Client: The target is the HTH-type transcriptional repressor NicR from Pseudomonas putida: MSKKTTPSSAPLDNTPYDVTEQVGHLLRKAYQRHTAIFQQQACDPQLTSIQFVTLCALRDHGPSSQAELIKATAVDQATIRGIVERLKARELVQLSPDPGDRRKVIVELTESGAALLDAMIPCARQISELSMGSLNAGERVAILYLLRKMIDSDENAG

The starting minibinder is: MTLEERLYKEGKQVLEAYIFIAKDQIEDLRKKMLKKAEYEDPEEAFEEFKRRKKEIIARNAEKAMRRLRAMGVPEKLVFKFKRELLKQ

Modelled complex:
Amino acid sequence: MSKKTTPSSAPLDNTPYDVTEQVGHLLRKAYQRHTAIFQQQACDPQLTSIQFVTLCALRDHGPSSQAELIKATAVDQATIRGIVERLKARELVQLSPDPGDRRKVIVELTESGAALLDAMIPCARQISELSMGSLNAGERVAILYLLRKMIDSDENAG
Amino acid sequence: MTLEERLYKEGKQVLEAYIFIAKDQIEDLRKKMLKKAEYEDPEEAFEEFKRRKKEIIARNAEKAMRRLRAMGVPEKLVFKFKRELLKQ
Repeated sequence: MSKKTTPSSAPLDNTPYDVTEQVGHLLRKAYQRHTAIFQQQACDPQLTSIQFVTLCALRDHGPSSQAELIKATAVDQATIRGIVERLKARELVQLSPDPGDRRKVIVELTESGAALLDAMIPCARQISELSMGSLNAGERVAILYLLRKMIDSDENAG
Repeated sequence: MTLEERLYKEGKQVLEAYIFIAKDQIEDLRKKMLKKAEYEDPEEAFEEFKRRKKEIIARNAEKAMRRLRAMGVPEKLVFKFKRELLKQ
């Protein structure tokens, strides 16, 4: 038998797999679109979307360990370490020893970091609008709901 | 299309999205309350369903109103859309 015969009689499972219609592929492309728009439109061209999210987490939760930042940003430990080093180098955050474990650090937003974050928020709103592209006003509400529902699925398993 | 016509159209799209969300949340609640009715107290499950259904609708109405105002939808139309959502 050669490699493959043409499907002819069992339509339920014979549809060819099309990666371009799969959720993972679509999410990757939508994320790439958002990332590109963020880089083009950010008020601070040196700030990446993940760095911006990290600053927001510090504003919202206060001084944080890297473990807490990983949880908030959904990036891995090596990535968060690099983000924190770059933000520190720009004096947007500052580090101090963790009182409970002096080998660990607490990351805290500086006045400069807070000011940059405040300046970036209008740009971030515009970036979200542009990222949504041709979605209509209702679809923009619905996609956020559906993405949240998908992300929270393990918390709602019951 | 005039600004007024566009805001009505876009406002209606937002309303319909929040109606969809409310219905989806209510369906999930109904499934949970059916399980509670089978395991625990059916009358308590039904009363809890009614109470939480009203909370879901109210929360979505509040979110819808905030979104409509942010878009610049006139207050008269915002309240019209709120009433439509509360009828769900």

Consultant: Every structure and every verdict on binding here comes from prediction, not measurement.

Client: What do the binder mutations E10M, F20I and D24F do?

Consultant: They are predicted to diminish binding greatly, so the starting design remains the template, the best design so far. In its first helix, Glu10 rests on target Ala137, Phe20 covers target Tyr145 and Leu146, and Asp24 hydrogen-bonds to that tyrosine and forms a salt bridge with target Lys149. Phenylalanine can make neither polar bond, a plausible cause, but the mutant cannot be placed reliably.

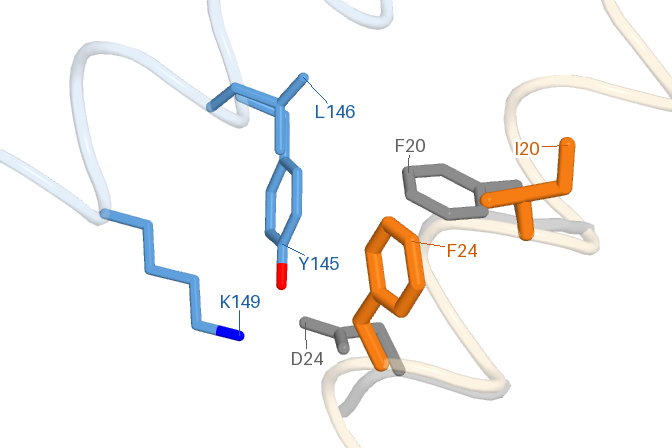
D24F and F20I are shown with target Tyr145, Leu146 and Lys149, with old side chains gray, new ones orange and target residues blue. These views use one predicted model apiece and draw its polar contacts as dashes; the text follows the consensus of the predictions, so the two can differ.

Client: What about Q13T, V14H and I21Y?

Consultant: This mutant ranks far lower. In the template, Gln13 touches target Asn136 and hydrogen-bonds to the backbone of target Ala137, while Val14 and Ile21 lie against target Ala137 and Tyr145, respectively. Rings may be too bulky at 14 and 21, though the modelled arrangement is too uncertain to tell.

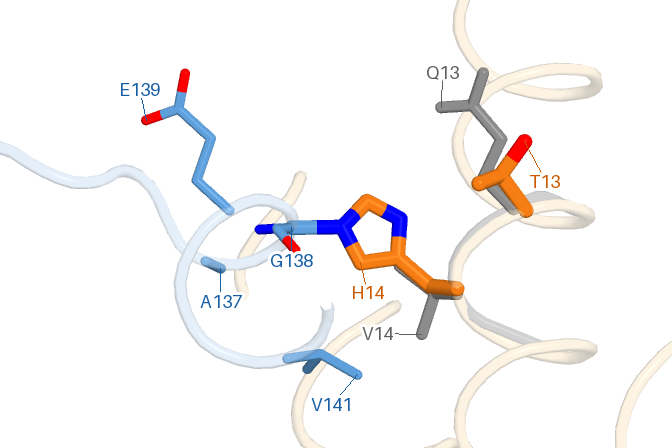
V14H and Q13T appear with target Ala137, Gly138, Glu139 and Val141, the old binder overlaid on the new pose.

Client: And E10I with V14T?

Consultant: The rank holds about level, and the template stays. Binder Ile10 keeps the contact with target Ala137, while the more polar Thr14 only grazes it. Binder Gln13 loses its hydrogen bond, but binder Met71 settles against that alanine, perhaps compensating.

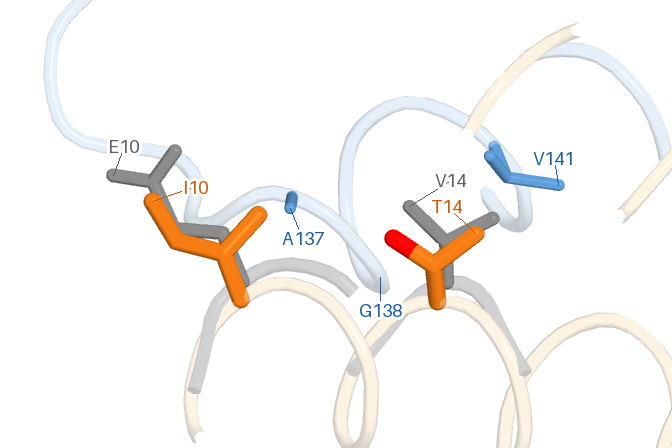
V14T and E10I are shown with target Ala137, Gly138 and Val141.

Client: How do Y8R, A64L and L85F fare?

Consultant: They are predicted to boost binding, and this mutant becomes the template. The positions lie one in each helix, and none has a lasting target contact before or after. Their contacts therefore don't explain the gain, and no single mutation can take the credit.

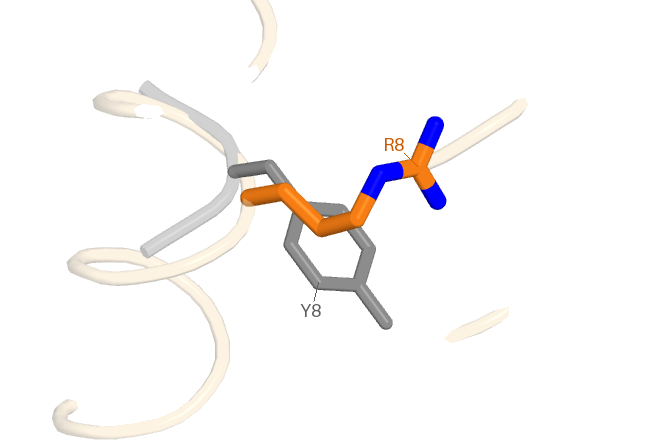
Y8R is shown, with no target residue near enough to draw.

Client: What happens with D28N, F46L and F49Y?

Consultant: Predicted binding hardly changes, so none is kept. The template's Asp28 forms a salt bridge with target Lys149, which neutral Asn28 merely brushes. Positions 46 and 49, in the second helix, make no stable target contact. New contacts elsewhere, including a hydrogen bond from binder Lys32 to the backbone of target Gly158, may offset the loss.

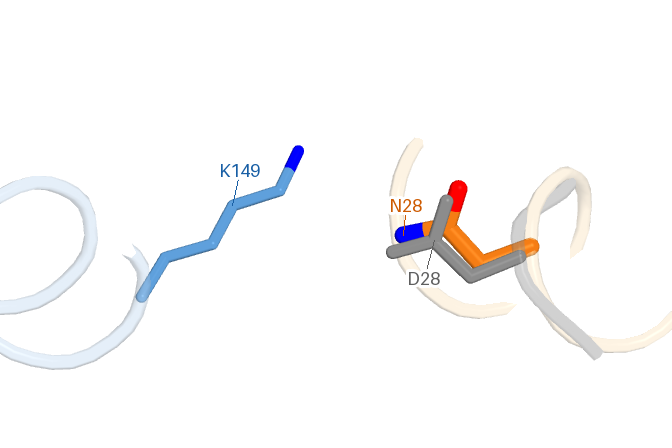
D28N is shown beside target Lys149.

Client: And if D28N comes with L34K?

Consultant: The mutant again roughly ties with the template, which stays. Binder position 34 doesn't engage the target with either side chain. The bridge to target Lys149 disappears with no new contacts to replace it, suggesting that binder Asp28 contributes little.

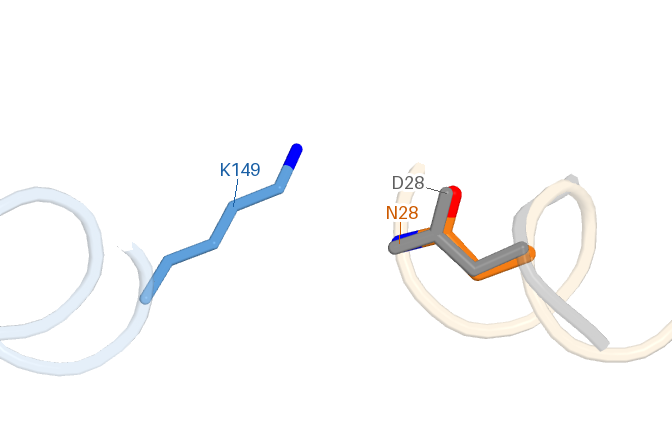
Target Lys149 is drawn with D28N.

Client: What do A58E and K82Y do?

Consultant: They leave the rank essentially unchanged and are not carried forward. These sites in the binder's second and third helices have no consistent contact with NicR, which may explain their tolerance.

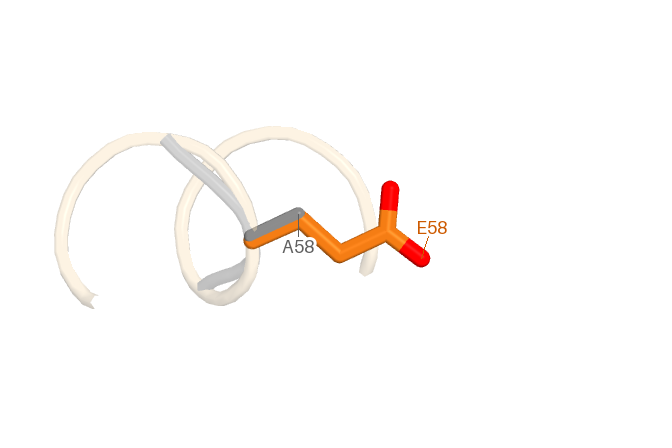
A58E is shown, with no target residue within drawing range.

Client: How about I21D and R67I?

Consultant: That mutant is far inferior by the score. The template's Ile21 lies against target Tyr145, and Arg67 reaches from the second helix to target Val141. A carboxylate is probably costly on this hydrophobic surface, but the mutant has no dependable placement, and either mutation could contribute.

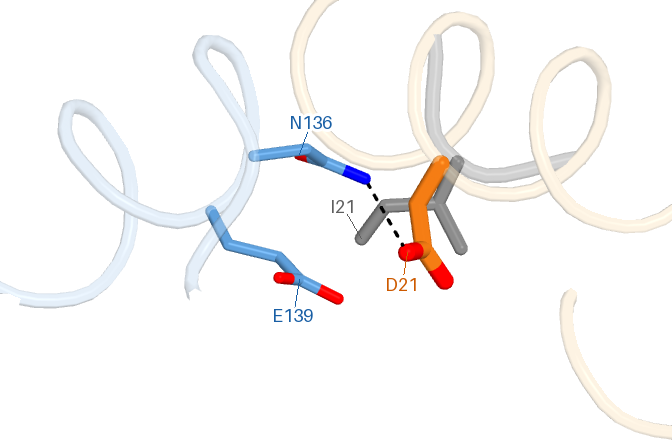
I21D appears with target Asn136 and Glu139, the old binder overlaid on the new pose.

Client: What of Y18V with D24V?

Consultant: Predicted binding diminishes sharply, and the new contacts are uncertain. The template's Tyr18 leans on target Val141, which a shorter valine may not reach. Valine at 24 cannot reproduce aspartate's polar bonds to target Tyr145 and Lys149.

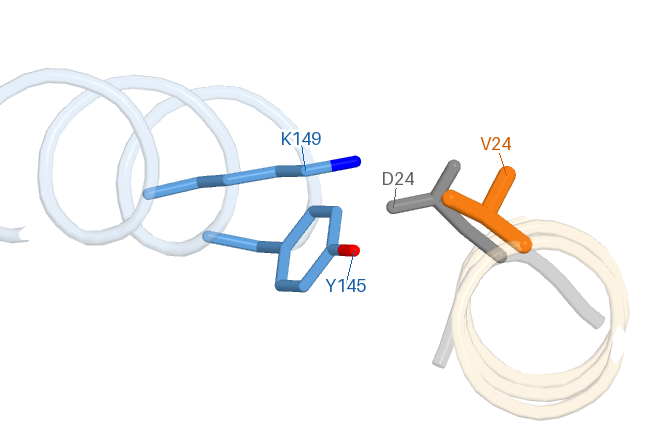
D24V is shown with target Tyr145 and Lys149.

Client: Where do Q13N and I21M rank?

Consultant: Lower than the template. The shorter Asn13 still touches target Asn136 but gives up the backbone hydrogen bond to target Ala137, which binder Glu10 takes over. Binder Met21 keeps target Tyr145 and also reaches target Val141, while binder Ala17 loses that valine. The longer methionine may be disturbing how the helix sits.

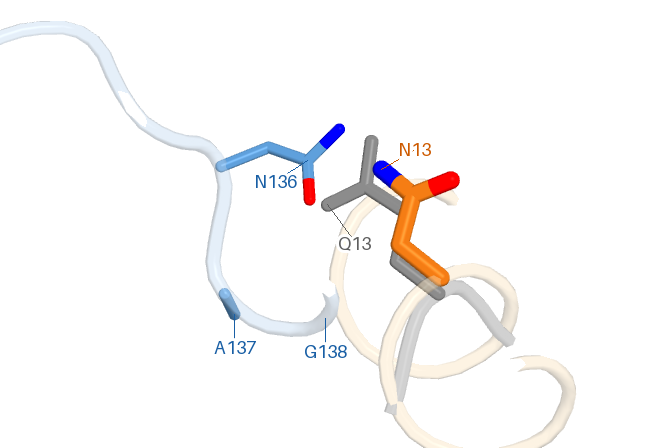
Q13N is shown with target Asn136, Ala137 and Gly138.

Client: And V14M with I21F?

Consultant: These are predicted to diminish binding by a wide margin. Both larger side chains touch more of the target: Met14 adds target Val141, and Phe21 adds target Val141 and Ala142. However, binder Ala17 and Tyr18 come off that valine, and binder Phe20 comes off target Tyr145. The extra bulk seems to gain contacts at its neighbours' expense.

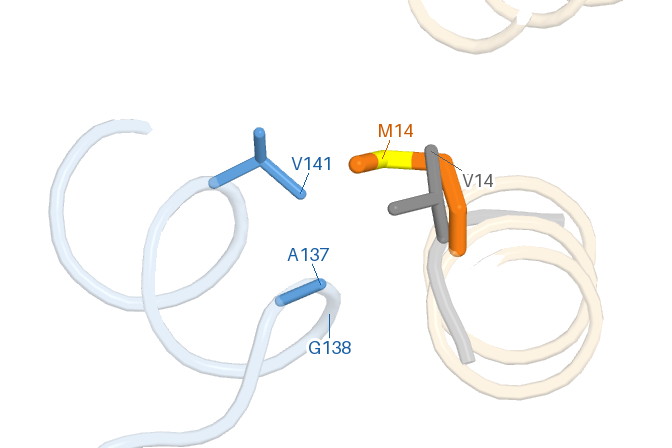
V14M is shown with target Ala137, Gly138 and Val141.

Client: What if Q13N is paired with K32H?

Consultant: By the score it is about even, so the template stands. Binder Glu10 again takes over the hydrogen bond to target Ala137, and position 32 swaps a glancing contact with target Asn156 for one with target Gly158. Since Q13N is tolerated here, I21M is the likelier cause of the earlier drop with Q13N.

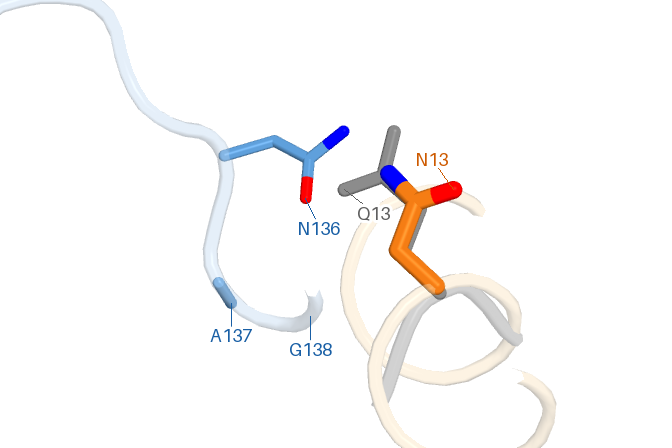
Target Asn136, Ala137 and Gly138 are drawn with Q13N.

Client: How do R67M and M71L compare?

Consultant: The mutant is inferior by the score. In the second helix, Met67 still meets target Val141, and Leu71 skims target Ala137 as methionine does in the template. Binder Gln13 loses its hydrogen bond, but that loss is tolerated with E10I and V14T, so the contacts don't fully explain this result.

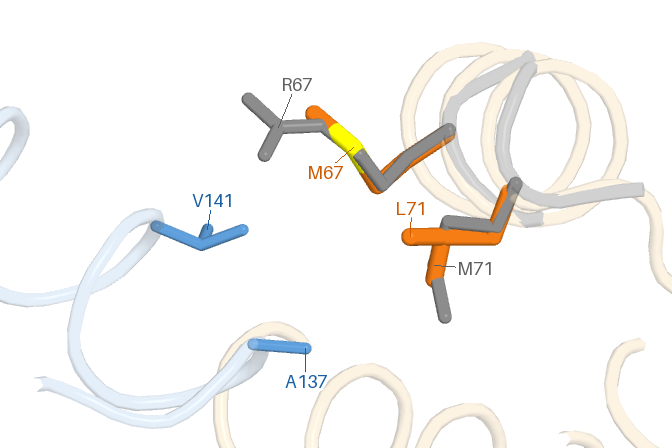
R67M and M71L are shown with target Ala137 and Val141.

Client: What about V14W, D24W and R67M?

Consultant: Together they rank far lower, with no trustworthy model of the complex. Tryptophan may crowd target Ala137 where the template's Val14 fits, and at 24 it removes the charge that pairs with target Lys149. The mutations' separate shares are unknown.

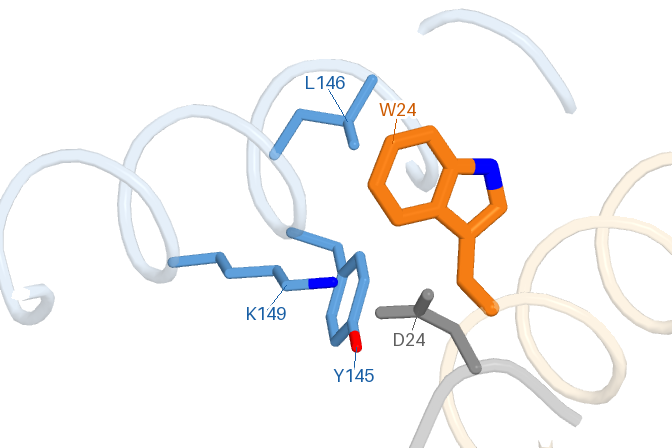
D24W is shown with target Tyr145, Leu146 and Lys149.

Client: And V14T with Y18E?

Consultant: The pair is predicted to diminish binding. The template's Val14 and Tyr18 sit against target Ala137 and Val141, whereas Thr14 and Glu18 scarcely reach them. V14T is tolerated alongside E10I, so trading the aromatic ring for a charge beside a hydrophobic valine looks the likelier problem.

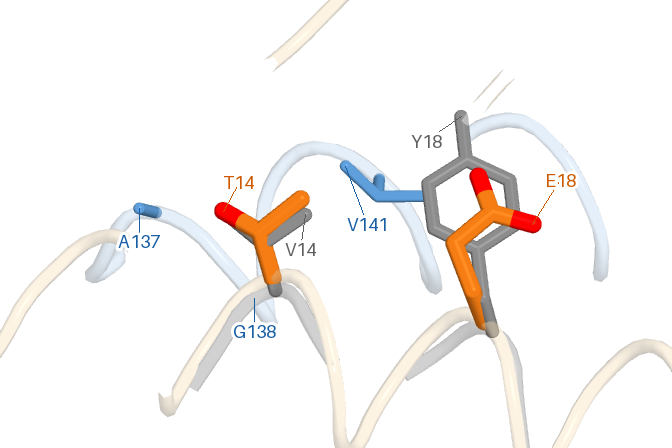
V14T and Y18E are shown with target Ala137, Gly138 and Val141.

Client: What do K9V and Q13E do?

Consultant: This mutant ranks slightly higher and becomes the template. Binder Glu13, similar in shape to glutamine, keeps both the contact with target Asn136 and the hydrogen bond to the backbone of target Ala137. Position 9 has no regular target contact either way, so the contacts leave the small gain unexplained.

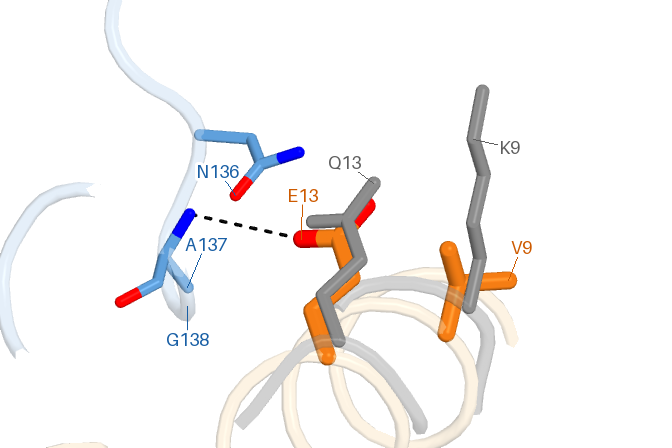
Q13E and K9V are shown with target Asn136, Ala137 and Gly138.

Client: How about E10V, A17Y and D24Y?

Consultant: They are far inferior by the score, and the binder's placement is unresolved. The template's Ala17 nestles against target Gly138 and Val141, where tyrosine probably lacks room. Tyr24 also forfeits the salt bridge to target Lys149. Binder position 10, beside target Ala137, tolerates isoleucine, making valine less suspect.

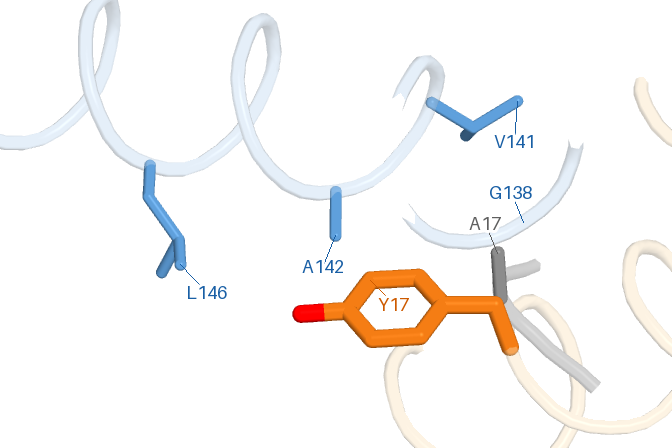
A17Y is shown with target Gly138, Val141, Ala142 and Leu146.

Client: And F20W with F79E?

Consultant: The mutant is superior by the score and becomes the template. Binder Trp20 covers target Tyr145 and Leu146 as phenylalanine does, and binder Val14 gains a contact with target Val141. The broader ring may fit this patch better. Position 79, in the third helix, has no persistent target contact, but its contribution can't be excluded.

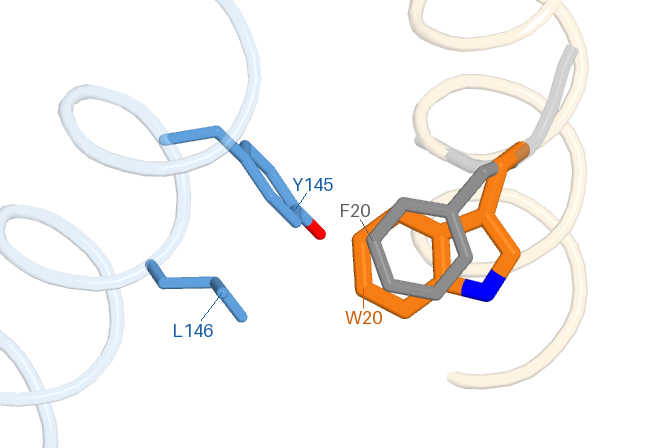
F20W is shown with target Tyr145 and Leu146.

Client: Which design is best overall?

Consultant: The one carrying Y8R, K9V, Q13E, F20W, A64L, F79E and L85F. It ranks far higher than the start, and its interface is predicted with moderate confidence: MTLEERLRVEGKEVLEAYIWIAKDQIEDLRKKMLKKAEYEDPEEAFEEFKRRKKEIIARNAEKLMRRLRAMGVPEKLVEKFKREFLKQ

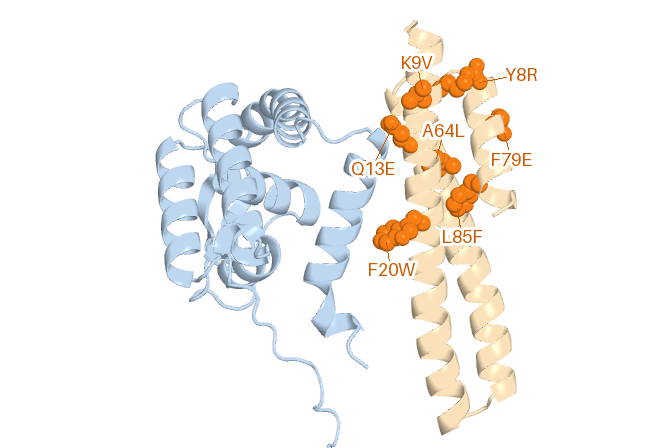
The final complex has the target in pale blue, the binder in pale orange and side chains that differ from the start as orange spheres.

Client: What does this target want from a binder?

Consultant: The predictions favor a first helix fitted closely along target Ala137, Val141, Tyr145 and Leu146. On the binder, that means compact Val14, tiny Ala17, aromatic Tyr18, a large aromatic such as Trp20 and aliphatic Ile21, supported by Arg67 from the second helix.

Polar contacts flank this core. Binder Glu13 or Gln13 hydrogen-bonds to the target backbone, and binder Asp24 engages target Tyr145 and Lys149. Every mutant replacing Asp24 ranks far lower, although each carries other mutations too. Binder positions 10, 28 and 32 appear more forgiving.

The predictions disfavor bulk at 14, 17 and 21, acidic side chains at 18 and 21, and hydrophobic or aromatic ones at 24. These preferences are inferred from combined mutations, and they suggest enlarging a side chain only where its neighbours can keep their own contacts.